Mutating a nanobody against a Bacillota nucleotidyltransferase

An asparagine on a helix near the target's N-terminus sits where the binder's loops converge. The target is a nucleotidyltransferase from Bacillota, and the binder is a 120-residue nanobody. Every structure and outcome here is a computed view of the interface, with nothing measured in a lab.

Target sequence: MDNREISERINRFVESVIPEYNPEKIVLYGSYAKGTNNENSDIDIAIIVDEVKGSFLEKEARLYKIRRNIDSNIEPILIEKNSDRSGFLNHILSYGQILFSR

Starting nanobody: QVQLQESGGGLVQPGGSLRLSCTASESISWIYAMGWYRQISGKERELVARIYLIGGRTDYSDSVKGRFTITRDNTKNTVYLQMNSLKRGDTAVYYCNARPTLPLDEEDIWGQGTQVTVSS

Modelled complex:
């Protein structure tokens, strides 16, 4: 699969997520953002929101339903921007590619 | 091969206006952002304005905020830079830029540049 096709699928996923999640940012991170990806690599995408209304687990599972018709290699994660206990959000923002920002 | 075609540069007096255009030669569904950079003689190329193709957010350098406006025509693969209230310090070569969604696997695409000269 060529990089343009992967890029188009990533963009389509981002477009589908925005109306449902009203995110602050959507960030590409992991091997695809670092350039160390291979054909077996996950496409790591963080959806950063102010807060999650309702069940966090259900909202996160919904992201997998959205990716189903787009690309099964997309590995989405849902992050509330003020709940970054491990520093993970700060870490991915230090090198990740911001694909969408409100 | 995607190419960016710039137009609209030229000579203008201080206080005047110019509108730059940048058209991509083919579909840009694999690009997440487009924008304008400029190179003032003797300086490094610097960001002027950027538009995110998903969501439409715009960013501007402080030196142009309130004077320049970046917009996009989705139907023509074109972005525009409306430059108002031009100052002598805006004299530069202006380059269109497109940023691929996978940045380290694909290089940024650059136009050839268009000269903007603000002089009386």
């Amino acid at each position: 699969m060529d990089n343009r096709e992967i890029s188009e699928r990533i963009n389509r996923f981002v477009e589908s997520v925005i109306p449902e999640y009203n995110p602050e940012k959507i960030v590409l991170y992991g091997s695809y953002a670092k350039g160390t990806n291979n054909e077996n690599s996950d496409i790591d995408i963080a959806i950063i929101v102010d807060e999650v209304k309702g069940s966090f687990l259900e909202k996160e599972a919904r992201l997998y339903k959205i990716r189903r018709n787009i690309d099964s290699n997309i590995e989405p994660i849902l992050i509330e921007k003020n709940s970054d206990r491990s520093g993970f959000l700060n870490h991915i923002l230090s090198y990740g590619q911001i694909l969408f920002s409100r | 091969q995607v190419q960016l075609q710039e137009s609209g540069g030229g000579l203008v007096q201080p206080g005047g206006s110019l509108r730059l255009s940048c058209t991509a030669s083919e579909s840009i569904s694999w690009i997440y952002a487009m924008g304008w950079y400029r190179q003032i003689s003797g300086k490094e190329r610097e960001l002027v304005a950027r538009i995110y193709l998903i969501g439409g957010r715009t960013d501007y350098s402080d030196s142009v905020k309130g004077r320049f406006t970046i917009t996009r025509d989705n139907t023509k693969n074109t972005v525009y830079l409306q430059m108002n209230s031009l100052k002598r310090g805006d004299t530069a070569v202006y380059y269109c830029n497109a940023r691929p969604t996978l940045p380290l696997d694909e290089e940024d695409i650059w136009g050839q540049g268009t000269q903007v000269t603000v002089s009386s």

That asparagine is Asn11. At the start, the nanobody's CDR1 loop hydrogen bonds to it through the backbone, CDR2 rests against it, and CDR3 reaches it with Thr101. Numbering runs sequentially along each chain, without an antibody scheme. Each variant is built from the working design, the best so far, and replaces it only by coming out ahead.

What does L104D, an acid in place of a CDR3 leucine, do? Prediction: the variant comes out far behind. Leu104 lies against target Lys34 and Gly35, while the aspartate version has no reliable modelled placement. Losing a nonpolar contact is a plausible cause, even with a lysine nearby to attract the acid.

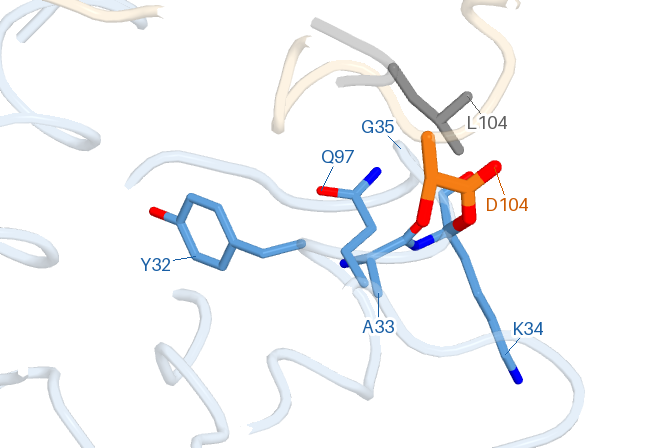
L104D near target Lys34 and Gly35, with the old side chain in gray, the new one in orange and target residues in blue. Each close-up shows one of several predicted models, with close polar atoms joined by dashes; only those that persist from model to model count as bonds in the text.

How does Y32L, which trades a CDR1 ring for a branched chain, fare? Prediction: it is expected to be a stronger binder and becomes the working design. Leu32 touches target Gln97 and Leu99 just as the tyrosine does, and CDR3 gives up a little packing. The smaller side chain may fit this strand more comfortably.

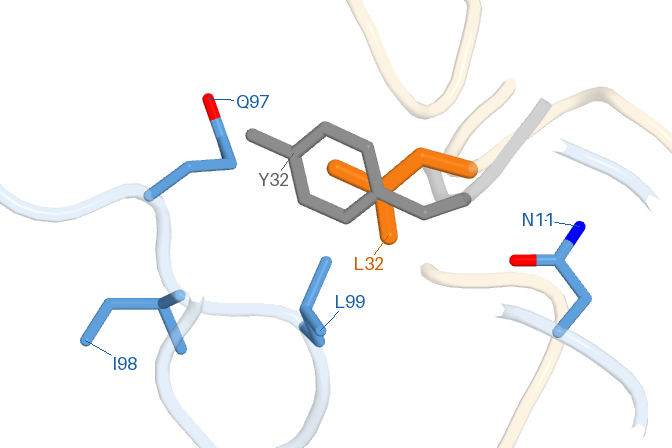
Y32L beside target Gln97, Ile98 and Leu99.

What if D105F puts an aromatic ring in CDR3? Prediction: the mutation is harmless, but brings no gain. Asp105 touches target Asn3 and bonds to it through the backbone. Phe105 loses that bond while spreading onto target Gly35 and Asn37. Binder Glu106 gains a salt bridge to target Arg4, and some packing disappears elsewhere, so the changes may cancel.

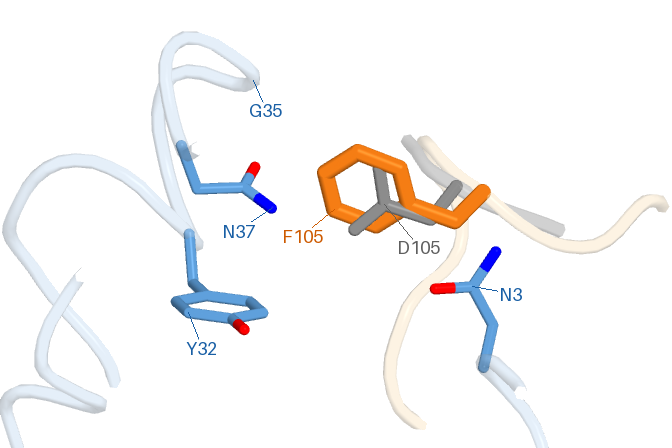
D105F with target Asn3, Gly35 and Asn37.

What happens when L32E brings a charge into CDR1? Prediction: a weaker binder is expected. Glu32 hydrogen bonds to target Gln97 but gives up leucine's packing on that residue and on target Leu99. A polar bond seems a poor exchange for covering this partly greasy patch.

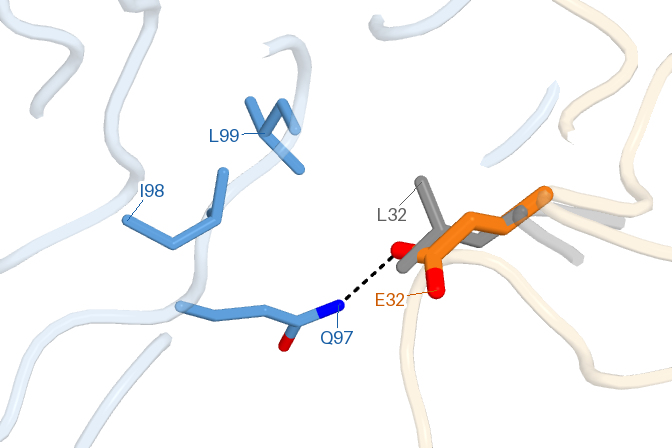
L32E next to target Gln97 and Leu99.

Does stiffening CDR3 with T101P matter? Prediction: the variant falls behind. Thr101 nestles against target Ser7 and Ile10 and hydrogen bonds to Asn11. Proline has no hydroxyl and keeps only the Ser7 contact, a loss that new hydrogen bonds farther along the loop apparently cannot repay.

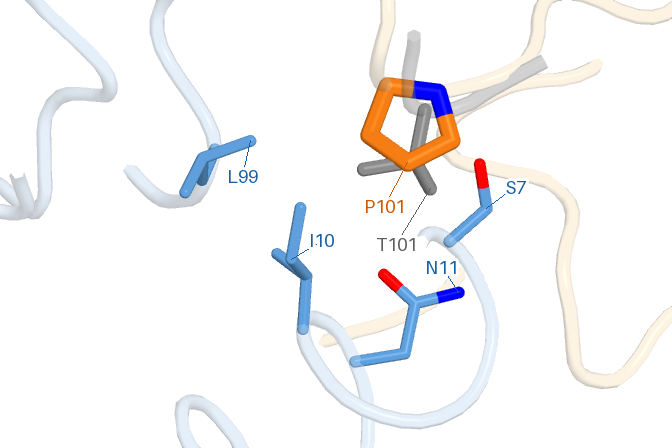
T101P with target Ser7, Ile10 and Asn11.

What about T101E, a longer, charged side chain in the same place? Prediction: it is very harmful. Glu101 keeps the bond to target Asn11 and reaches Gln97 and Leu99, but leaves Ile10. Binder Leu102 also loses target Ile10, and binder Leu104 loses target Lys34, which suggests that accommodating glutamate unsettles the loop.

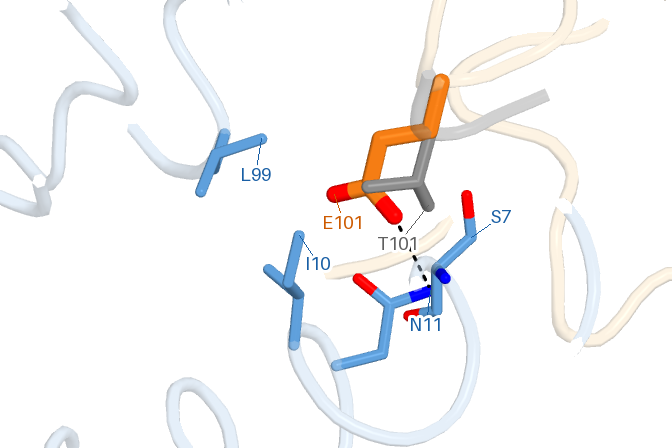
T101E among target Ser7, Ile10, Asn11 and Leu99.

Where does S29R, adding a positive charge to CDR1, land? Prediction: about level with the working design. Serine's hydrogen bond to target Glu8 becomes a salt bridge, and the backbone bond to target Asn11 stays. Water competes for surface charges, which may be why the new pair adds little.

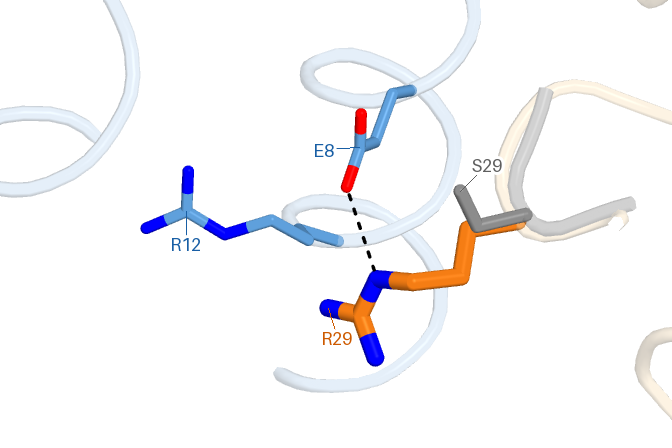
S29R near target Glu8 and Arg12.

What comes of G55R, which gives a CDR2 glycine a long side chain? Prediction: it comes out behind. Gly55 only grazes target Phe100, whereas Arg55 lies against both Phe100 and Ile18. Meanwhile, binder Leu32 slips off target Gln97. The loop may need glycine's backbone freedom more than the added contact.

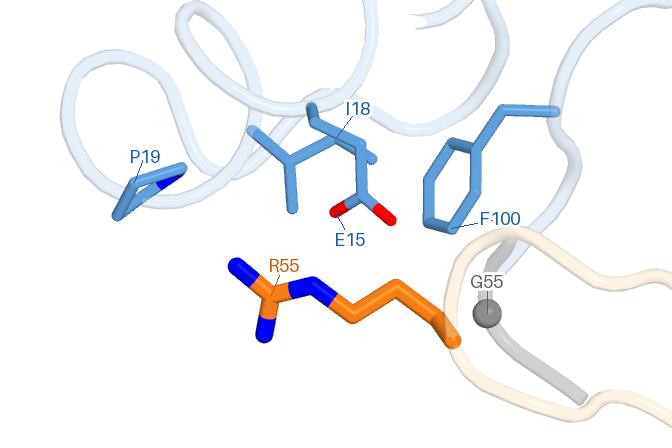
G55R beside target Ile18 and Phe100.

How does CDR1 respond when L32F restores a ring? Prediction: a much weaker binder is expected. Phe32 meets the same target residues as leucine, Gln97 and Leu99, so the contacts do not explain the drop. Since tyrosine also trails leucine, an aromatic shape may suit this spot poorly.

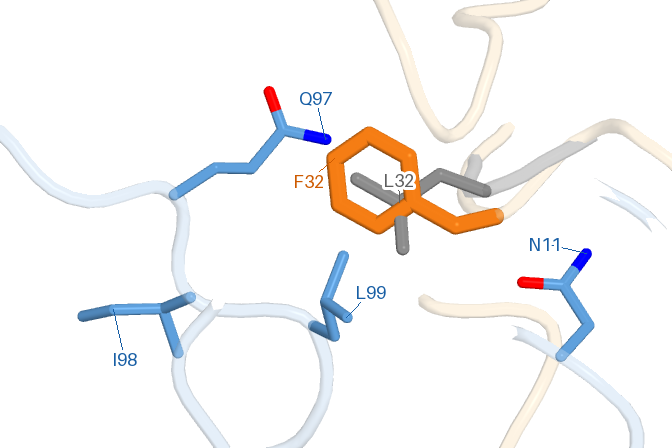
L32F with target Gln97, Ile98 and Leu99.

Does lengthening a CDR3 acid with D105E change anything? Prediction: the result is about the same. Glu105 retains aspartate's contacts with target Asn3 and adds a side-chain hydrogen bond to it. Binder Glu106 pairs with target Arg4 as binder Leu32 loses target Gln97. Taken with the phenylalanine result, position 105 looks tolerant.

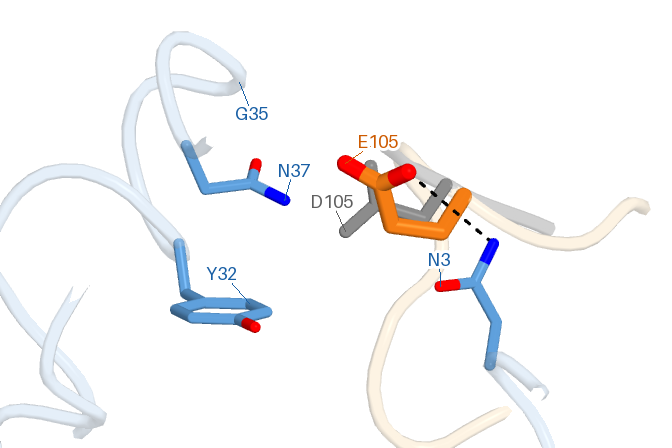
D105E near target Asn3, Gly35 and Asn37.

What does P103I, replacing a CDR3 proline with isoleucine, bring? Prediction: it is harmless, with no real advantage. Ile103 settles against target Gln97, which proline only brushes, but binder Leu32 loses its contact with that same residue. One may simply substitute for the other.

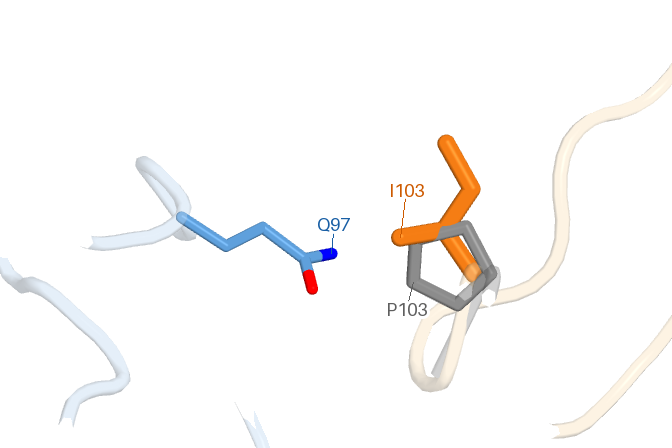
P103I beside target Gln97.

And if L32P introduces a proline into CDR1? Prediction: the variant ends up far behind. Leucine's packing on target Gln97 and Leu99 gives way to an arrangement too uncertain to interpret. Proline restricts the backbone and could distort the stretch of loop that bonds to target Asn11.

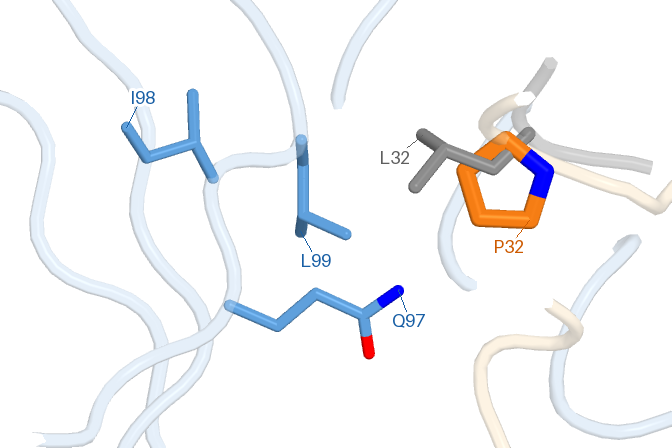
L32P with target Gln97 and Leu99.

How does T101Q, a neutral amide in CDR3, compare? Prediction: it is expected to bind much more weakly. Gln101 preserves threonine's contacts with target Ser7, Ile10 and Asn11 and adds Leu99, so its contacts offer no explanation. With glutamate also far behind, length seems a likelier problem than charge alone.

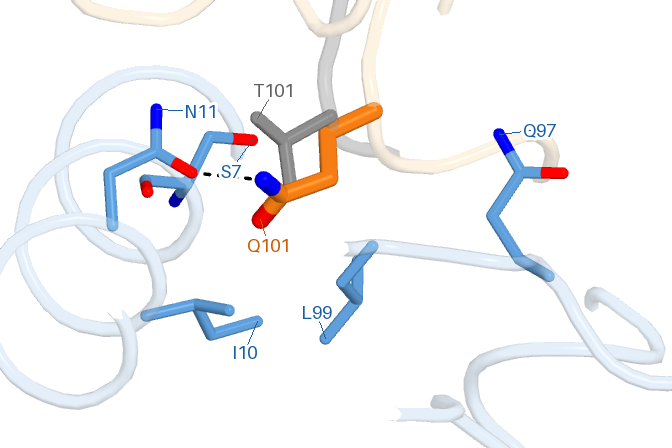
T101Q among target Ser7, Ile10, Asn11 and Leu99.

What follows when R57I makes a charged CDR2 position nonpolar? Prediction: the mutation is harmful. Arg57 rests on target Ser101, while isoleucine hardly reaches Ser101 or Arg102, and binder Leu32 loses target Gln97. A long, polar side chain may better suit this polar end of the target chain.

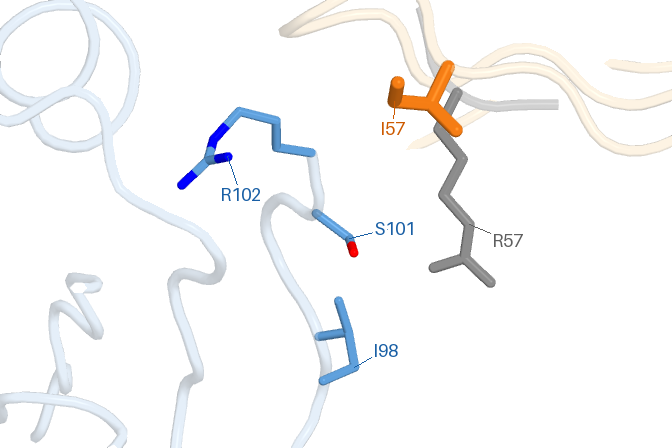
R57I near target Ser101 and Arg102.

What is the effect of I28T, a smaller, more polar residue in CDR1? Prediction: it comes out ahead and joins Y32L in the working design. Neither side chain makes lasting contact with the target, and binder Arg57 loses its packing on target Ser101, so the contacts do not account for the gain. An indirect effect on loop shape is possible.

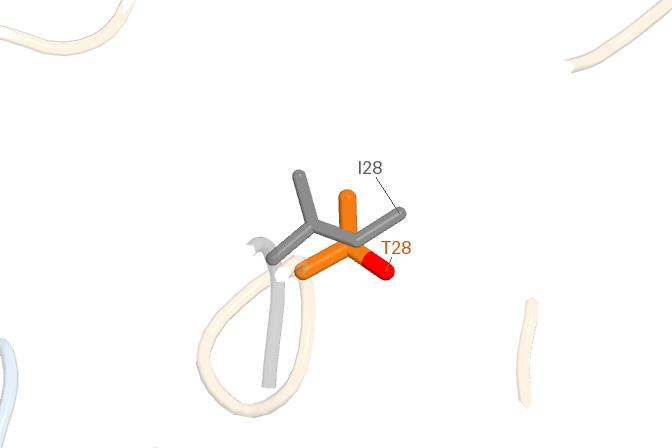
I28T, with no target residue close enough to draw.

Does R99K, swapping positive residues in CDR3, make a difference? Prediction: it roughly ties with the working design. Neither arginine nor lysine engages the target consistently here. Binder Arg57 picks up a hydrogen bond to target Ser101, to no evident benefit.

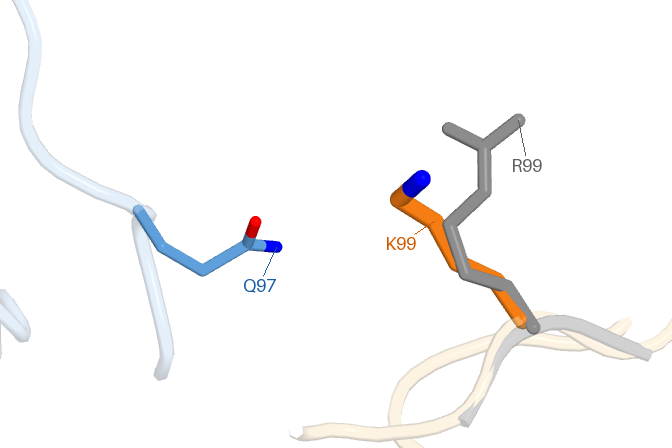
R99K with target Gln97.

What happens with I31E, an acid in place of a CDR1 isoleucine? Prediction: it is very harmful. Ile31 bonds to target Asn11 through its backbone, and the glutamate variant cannot be placed with confidence. The nonpolar side chain may support the loop shape that presents this bond.

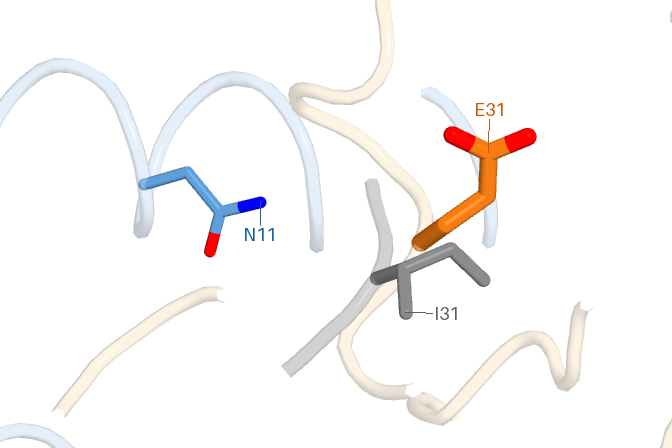
I31E beside target Asn11.

How does S29T, which adds a methyl group in CDR1, do? Prediction: essentially no change. Like serine, threonine hydrogen bonds to target Glu8 and keeps the backbone bond to target Asn11. Every residue tried here preserves these partners, which may explain the tolerance.

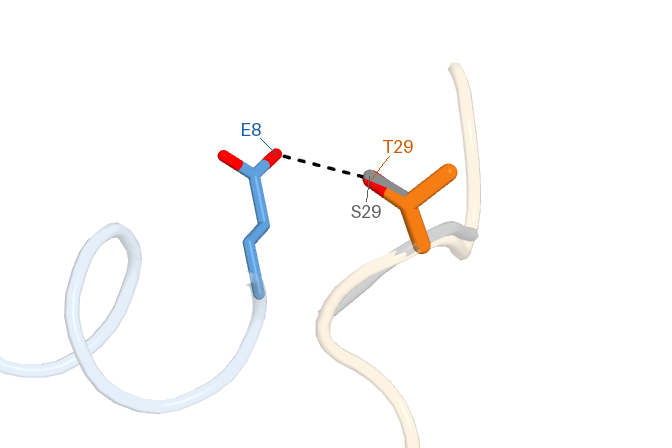
S29T next to target Glu8.

What if I54R places an arginine in CDR2? Prediction: the variant comes out behind. Ile54 covers target Asn11, Val14 and Glu15. Arginine forms a salt bridge with Glu15 but abandons Val14, and binder Ile31 loses its backbone bond to target Asn11. With CDR1 packing also reduced, the charge pair seems to cost more than it returns.

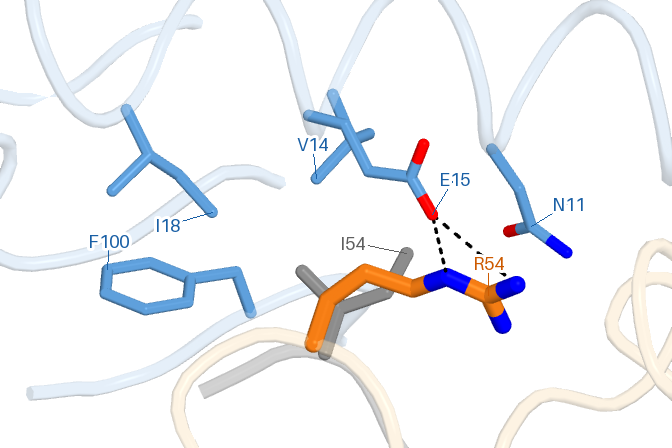
I54R with target Asn11, Val14 and Glu15.

The best design overall carries Y32L and I28T. It comes out far ahead of the starting nanobody in the prediction, with a confidently modelled interface.

Final sequence: QVQLQESGGGLVQPGGSLRLSCTASESTSWILAMGWYRQISGKERELVARIYLIGGRTDYSDSVKGRFTITRDNTKNTVYLQMNSLKRGDTAVYYCNARPTLPLDEEDIWGQGTQVTVSS

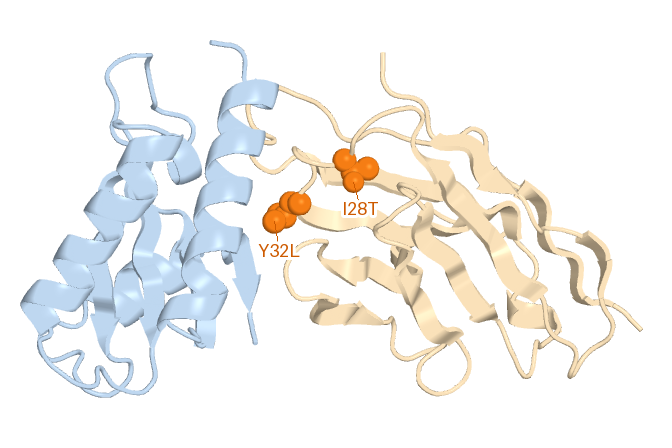
The final complex, with the target in pale blue, the binder in pale orange and the side chains changed by Y32L and I28T as orange spheres.

The predictions favor a binder that surrounds target Asn11 with hydrogen bonds and close nonpolar packing. The bonds come from the backbone of binder Ser29 and Ile31 and from Thr101, whose short hydroxyl-bearing side chain beats every replacement tried. Aliphatic residues supply much of the packing: Leu32 on target Gln97 and Leu99, Ile54 on target Val14, and Leu104 on target Gly35. Binder Trp30 and Leu102 also lie along the helix, and Glu26 pairs with target Arg4, though none of these is varied.

The predictions also favor keeping binder Ile31, Gly55 and Arg57 and using threonine at 28, while positions 29, 99, 103 and 105 accept the substitutions tried. They argue against acids at 31, 32, 101 and 104, proline at 32 or 101, aromatic rings at 32, long side chains at 101, and arginine at 54 or 55. On this surface, a compact side chain that preserves the existing fit tends to fare better than a longer one that adds a contact.